Design review of a minibinder against a bacterial NYN domain-containing protein

The surface covered by the binder on this bacterial NYN domain-containing protein consisted mainly of two helices and their adjoining loops, forming a largely hydrophobic patch with charged edges.

Target sequence: MKIYAFIDSQNLNLAIKDSGWTLDFSRFFIYLKDKYKVSKTFLFIGYVAGNEALYTYLQKIGYVLVFKPTLEYKKEGERFTKGNVDAELVLHSMIEYPNYDKAIIVTGDGDFHCLIEYLEKQEKLLKLFIPNSRKFSALLRRFRRYFIFVSNLENKLSKLKERE

Starting binder, 72 residues: MASALFKMRGAYEQLTSLSPEDQRIVLDFLEEQLPQLRELVRAEGPGSPEAQELLREIDELEAQVRAAMARQ

Here is the predicted structure of the unmutated complex.
């Protein structure tokens, strides 16, 4: 059985930061591989010039990085960057559809409810990893039988040596 | 809901870079899910200008998807 994981990195990072700890991406990769037998782990991430060492590190761990364009917008006179990471996740989960039997989706963002429903109806949804058990879209609650809460896995997934 | 539509339109806009088989996979997903998004917009109150614009954009994307499927 081929199992792929598709990770919304910004949603995951923001949710874990809000939970008060820092995710160890190496531990998370190993967790998915060992516990759920994931054979390919896609990480959807915005490209920021100067972060090449981070991207190399993630690739060496084993993540398949999918870079997305960023969009800029103004709010209250200030400039903000908004990436279209979610379109790439939908696109690539469909492109890879023939190559996996089951998928893990890692997000608490309700904007993916259509994708998740489609995968469930097609019997291709293995798990839905919700980054923060206290803060996720109500649109995802109907998929609760698939939930794994990343926020409950701090002891397994946090960076330990630098946290003090 | 606008962000969900933006995601689906983004997938549609990359269609021409895909093989015919991958195009069909993406088109099947879009055809199935656009009506579901329309129902969510309706359930949250379709009277606002924002909701009416979303409904129009959903209809437009559906028409594009159907036209692309007819070329398959």
């Amino acid at each position: 059985m081929k199992i792929y994981a598709f990770i919304d990195s910004q949603n995951l990072n923001l949710a874990i930061k809000d939970s008060g700890w820092t995710l160890d991406f190496s531990r998370f990769f190993i967790y998915l591989k060992d516990k759920y037998k994931v054979s390919k782990t896609f990480l959807f991430i915005g490209y920021v010039a100067g972060n090449e060492a981070l991207y190399t590190y993630l690739q060496k761990i084993g993540y398949v990085l999918v870079f997305k364009p960023t969009l800029e917008y103004k709010k209250e006179g200030e400039r903000f960057t908004k990436g279209n990471v979610d379109a790439e996740l939908v696109l690539h989960s469909m492109i890879e559809y023939p190559n996996y039997d089951k998928a893990i989706i890692v997000t608490g963002d309700g904007d993916f409810h259509c994708l998740i429903e489609y995968l469930e109806k097609q019997e291709k949804l293995l798990k839905l990893f919700i980054p923060n058990s206290r803060k996720f879209s109500a649109l995802l609650r109907r998929f609760r039988r698939y939930f794994i809460f990343v926020s409950n896995l701090e002891n397994k997934l946090s960076k330990l040596k630098e946290r003090e | 809901m606008a962000s969900a539509l933006f995601k689906m339109r983004g997938a549609y806009e990359q269609l021409t870079s895909l093989s015919p088989e991958d195009q069909r996979i993406v088109l099947d997903f879009l055809e199935e899910q656009l009506p579901q998004l329309r129902e969510l917009v309706r359930a949250e109150g379709p009277g606002s200008p924002e909701a009416q614009e979303l409904l129009r954009e959903i209809d437009e994307l559906e028409a594009q998807v159907r036209a692309a499927m007819a070329r398959q």

All structures and outcomes here were computed rather than measured, so every statement about binding is a prediction.

At the start, the binder's first helix lay against the target's acidic D86, E88 and D111. Its second helix crossed target V90, M94, C114, L115 and Y118 and reached K121.

Round 1. Q33P replaced a glutamine in the binder's second helix that rested against target C114 and Y118. As a variant of the starting design, it was predicted to be a weaker binder and was dropped. Its binding position was uncertain, but proline lacks a backbone amide hydrogen and probably disturbed the helix as well as removing the glutamine's contacts.

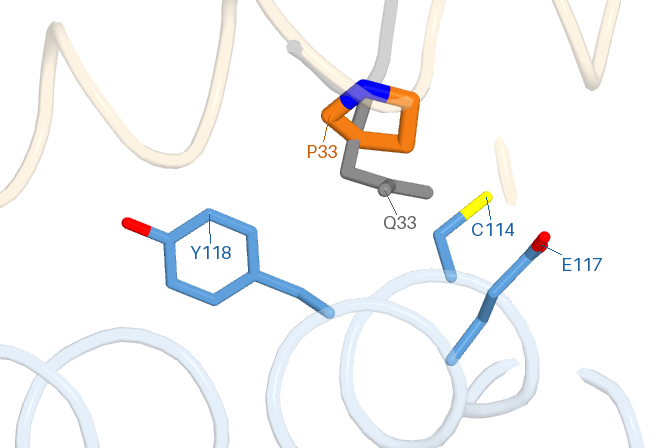
Q33P is shown with target C114, E117 and Y118, with the old side chain gray, the new one orange and the target residues blue. Dashes in these pictures mark polar contacts in a single prediction; the text follows the consensus of the predictions, so the two can differ.

Round 2. K7R and F29Y were made together. Binder K7, in the first helix, formed salt bridges with target D86 and D111 and touched A87 and F112. Binder F29, in the second, sat among target V90, M94, C114, L115 and Y118. If tested, the pair would be expected to come out far behind the starting design. No reliable complex emerged. A bulkier cation or a hydroxyl in hydrophobic surroundings could each have been responsible.

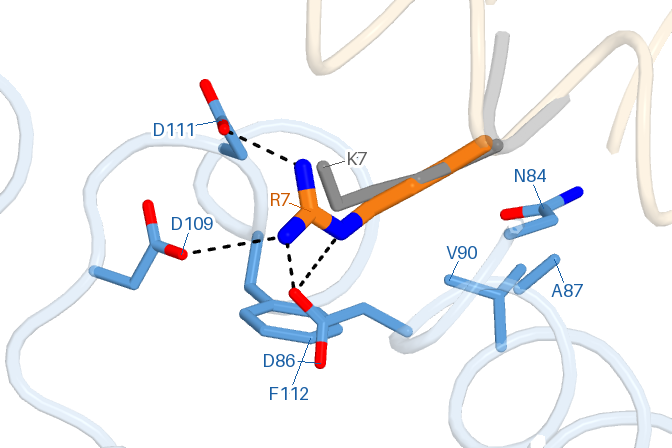
K7R is shown with target N84, D86, A87, V90, D109, D111 and F112.

Round 3. S3V replaced a first-helix serine that hydrogen-bonded to target D111, while F29L replaced the ring lying on the hydrophobic patch. Under these changes, predicted binding was far worse than at the start. The variant could not be placed with confidence. Valine lacks serine's hydroxyl and leucine lacks the ring, but this round could not separate those losses.

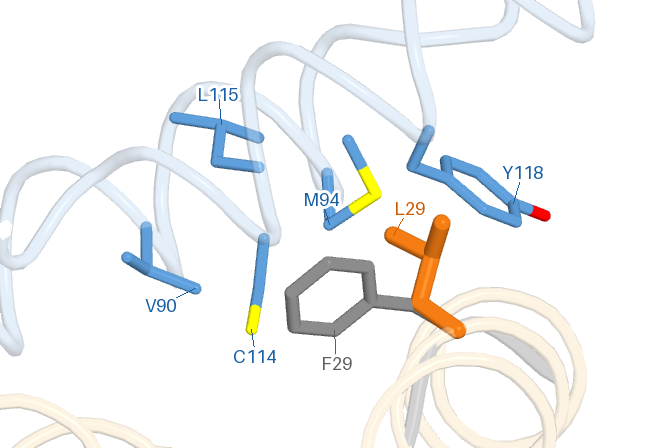
F29L, laid onto the earlier design's pose, is shown with target V90, M94, C114, L115 and Y118.

Round 4. Q33R returned to the glutamine beside target C114 and Y118. With arginine there, the modelling suggested that the binder would hold the target less avidly, so glutamine stayed. The new contacts were unresolved, though a long, charged side chain may have fitted poorly on this uncharged spot near target K121.

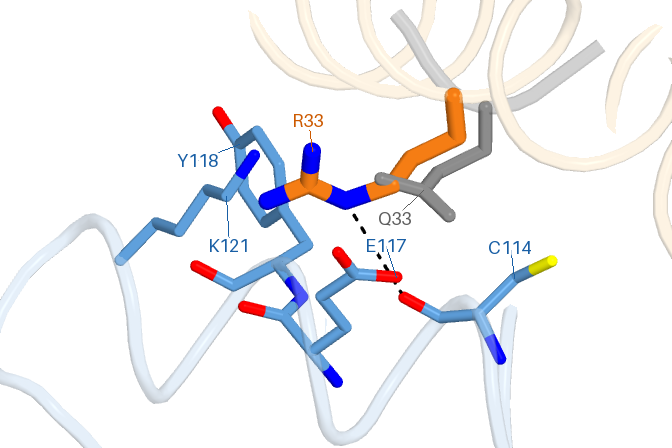
Q33R is shown with target C114, E117, Y118 and K121.

Round 5. F29M exchanged the ring among target V90, M94, C114, L115 and Y118 for a flexible thioether chain. With this change, predicted binding weakened relative to the start. There was no dependable structure to inspect, but methionine is also nonpolar, which suggested that shape mattered along with hydrophobicity.

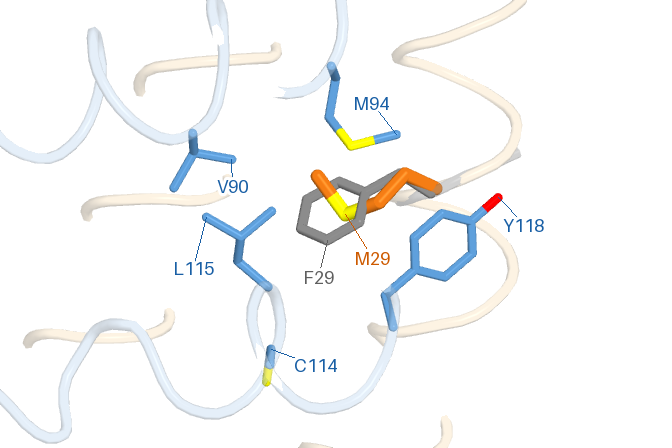
F29M is shown with target V90, M94, C114, L115 and Y118.

Round 6. F29L, now alone, replaced the same ring on the hydrophobic patch. This variant was computed to be a far weaker binder than the starting design, with no clear binding position. The shorter, branched leucine probably could not cover the same surface. It was enough to produce a large loss like that of round 3, leaving the effect of S3V unknown.

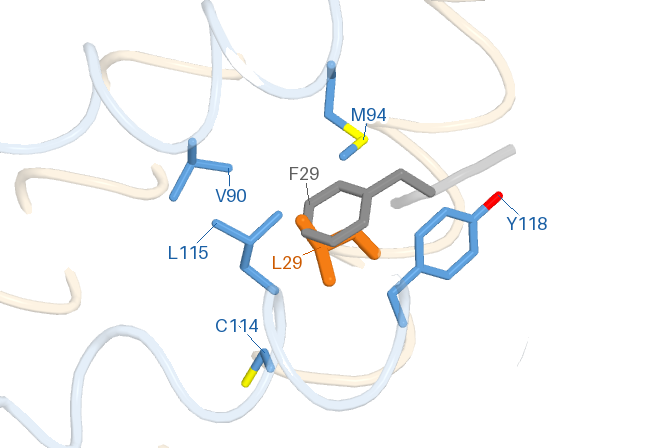
F29L is shown with target V90, M94, C114, L115 and Y118.

Round 7. F29R put a charged side chain where the ring had met target M94, Y118 and their neighbours. In a test, it would be expected to fall far behind the starting design, so F29 was retained. The modelled complex was unreliable, but burying a charge against nonpolar residues was a likely cost.

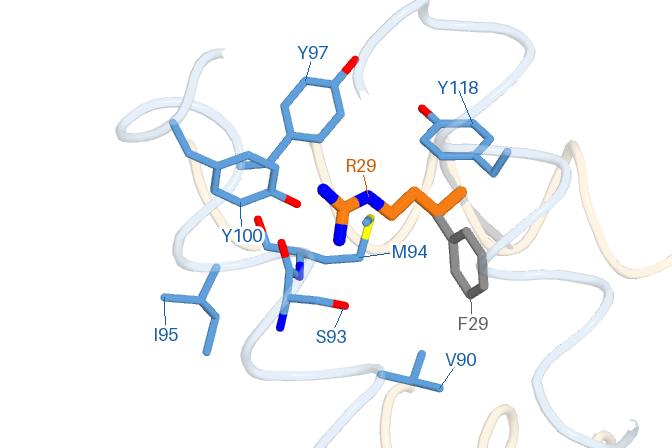
F29R, laid onto the earlier design's pose, is shown with target V90, S93, M94, I95, Y97, Y100 and Y118.

Round 8. D22M replaced an aspartate early in the second helix that only grazed target I95. Under this change, modelled binding was worse, and the starting design remained the best so far. No trustworthy contacts were available to explain the result. Aspartate often stabilizes the first turn of a helix, so the cost may have arisen within the binder.

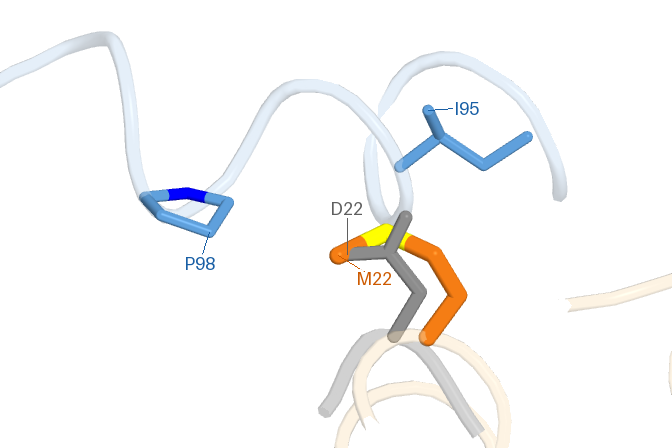
D22M is shown with target I95 and P98.

Round 9. Q36R replaced a second-helix glutamine that just reached target E117. With it, the binder was predicted to hold the target far more avidly than at the start, and the change was carried forward. R36 formed a salt bridge with E117, and binder M1 gained contact with target L139. The new charge pair probably outweighed any repulsion from nearby target K121.

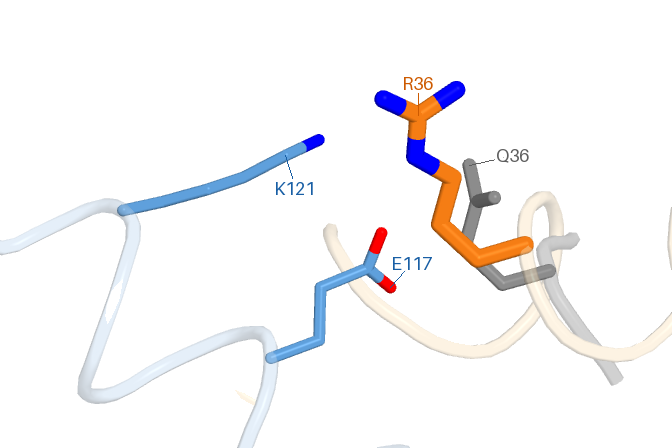
Q36R is shown with target E117 and K121.

Round 10. K7A and A11L both altered the first helix. K7 had paired with target D86 and D111 and leaned on F112, while A11 lightly touched target A87, V90 and L91. With both changes, predicted binding weakened sharply against the best design so far, and neither was kept. The binder's placement was uncertain. Lost salt bridges, crowding by leucine, or both could have been the cause.

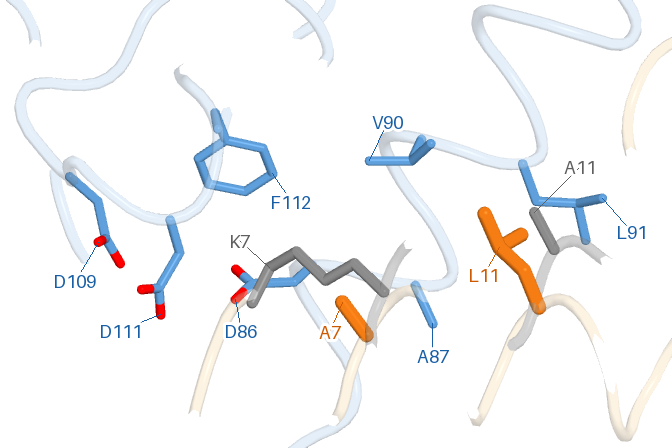
K7A and A11L are shown with target D86, A87, V90, L91, D109, D111 and F112.

Round 11. F6R replaced a first-helix residue that by then had no consistent target contact, and D28A replaced a second-helix residue that brushed target Y118. As a variant of the best design so far, this was a far stronger predicted binder, and both changes were kept. R6 still lacked a steady partner, and A28 only brushed Y118. Binder S3 traded packing against target D111 for a hydrogen bond. These contacts did little to explain the gain. Less exposed hydrophobic surface or a more positive charge may have helped, but neither change could be credited alone.

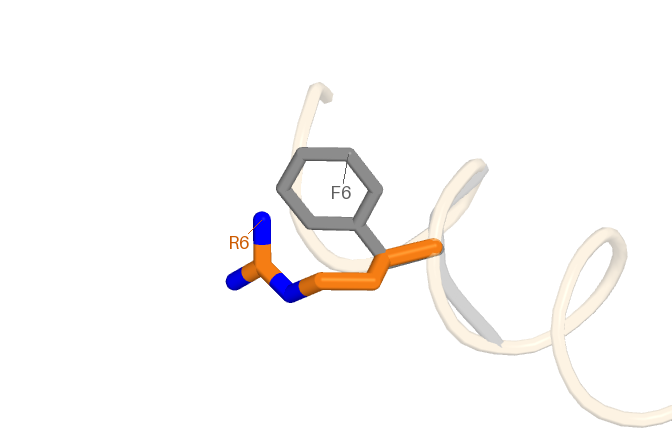
F6R is shown, with no target residue close enough to be drawn.

Round 12. L37I replaced a second-helix leucine that lay against target C114. If tested, it would be expected to finish far behind the best design so far, so leucine stayed. Isoleucine still touched C114, leaving the loss unexplained by contacts. Its branch close to the backbone may have suited the helix or the local packing less well.

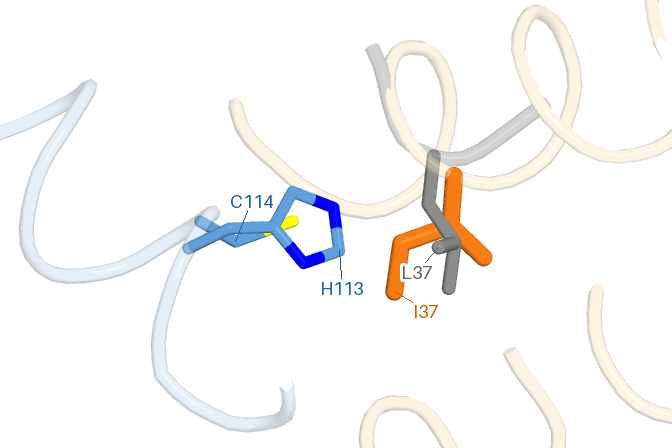
L37I is shown with target H113 and C114.

Round 13. S3G removed the serine side chain at a position hydrogen-bonded to target D111. Under this change, computed binding was better than for the best design so far, and glycine was carried forward. G3 scarcely met D111, while binder A4 gained contact with target H113 and binder L40 lost it. Glycine may have let the start of the helix settle differently, repaying the lost bond.

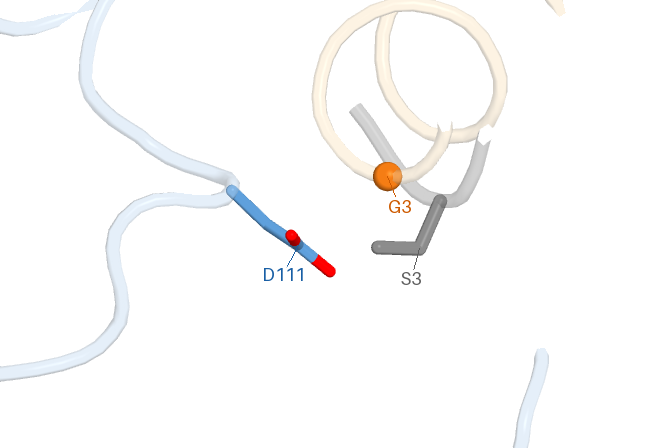
S3G is shown with target D111.

Round 14. A28R lengthened the second-helix side chain that skimmed target Y118. With it, the binder was predicted to hold the target about as well as the best design so far, so alanine stayed. Arginine also made only marginal contact with Y118, suggesting that this edge position had room for it but offered little in return.

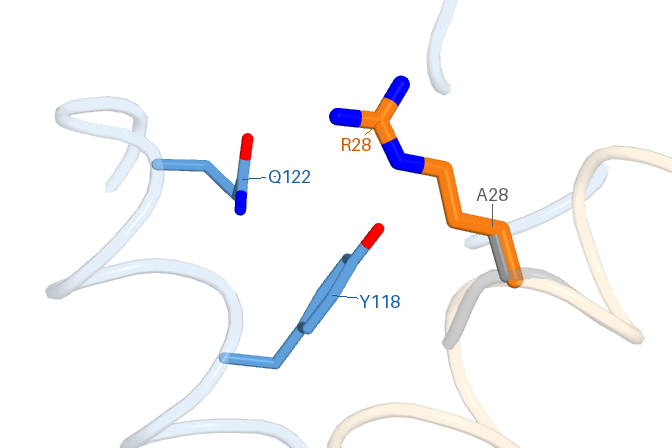
A28R is shown with target Y118 and Q122.

Round 15. I25V shortened a second-helix residue nestled against target M94, Y97 and P98. With this change, predicted binding held steady, and the best design so far kept isoleucine. Valine reached the same residues, so the extra carbon apparently added little.

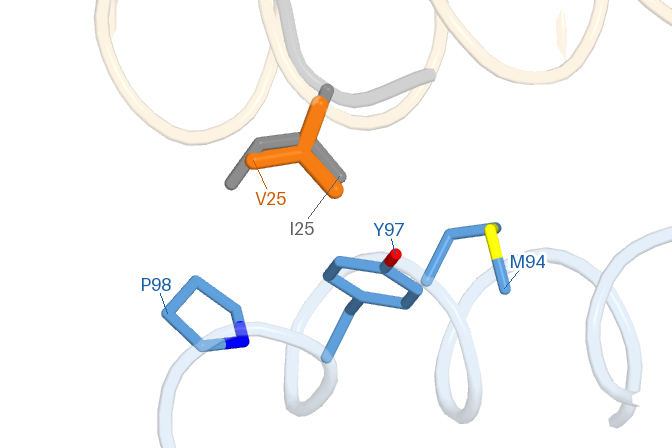
I25V is shown with target M94, Y97 and P98.

Round 16. E32S replaced a second-helix glutamate that touched target Y118 and formed a salt bridge with K121. The variant was modelled as about as effective a binder as the best design so far and was not adopted. Serine kept the Y118 contact but lost the bridge, while binder K7 regained one with target D86. Either the lost pair contributed little or the other compensated for it.

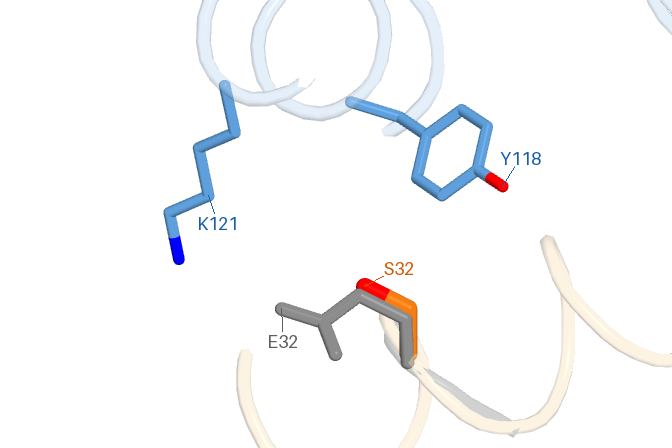
E32S is shown with target Y118 and K121.

The best design overall came from round 13 and carried S3G, F6R, D28A and Q36R. It was predicted to bind far better than the start, with a confidently modelled interface.

Final sequence: MAGALRKMRGAYEQLTSLSPEDQRIVLAFLEEQLPRLRELVRAEGPGSPEAQELLREIDELEAQVRAAMARQ

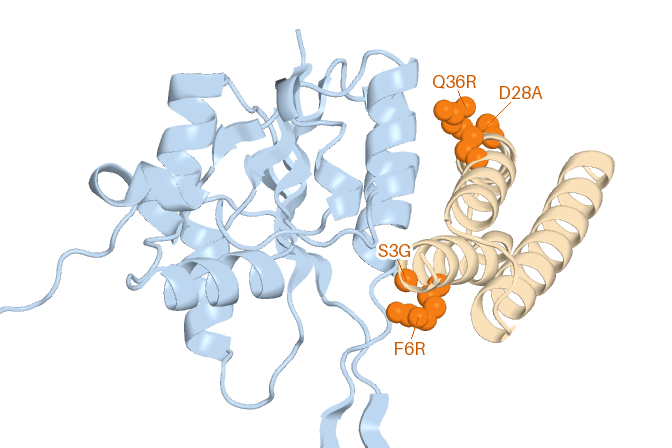
The whole final complex is shown with the target pale blue, the binder pale orange and the side chains that differ from the start as orange spheres.

For this target, the predictions favored phenylalanine at binder position 29, lying on target V90, M94, C114, L115 and Y118. Around it, they favored glutamine at 33 and leucine at 37 against target C114, and isoleucine or valine at 25 against target M94, Y97 and P98. At the acidic edges, they favored arginine at 36 beside target E117 and probably lysine at 7 beside target D86 and D111, although that lysine was never changed alone. Glycine at 3 was preferred to serine, and arginine at 6 with alanine at 28 helped as a pair. Position 28 also accepted arginine, and position 32 accepted serine.

The predictions argued against leucine, arginine or, less severely, methionine at 29, as well as proline or arginine at 33, isoleucine at 37 and methionine at 22. K7R with F29Y and K7A with A11L were also strongly disfavored, though each was assessed only as a pair.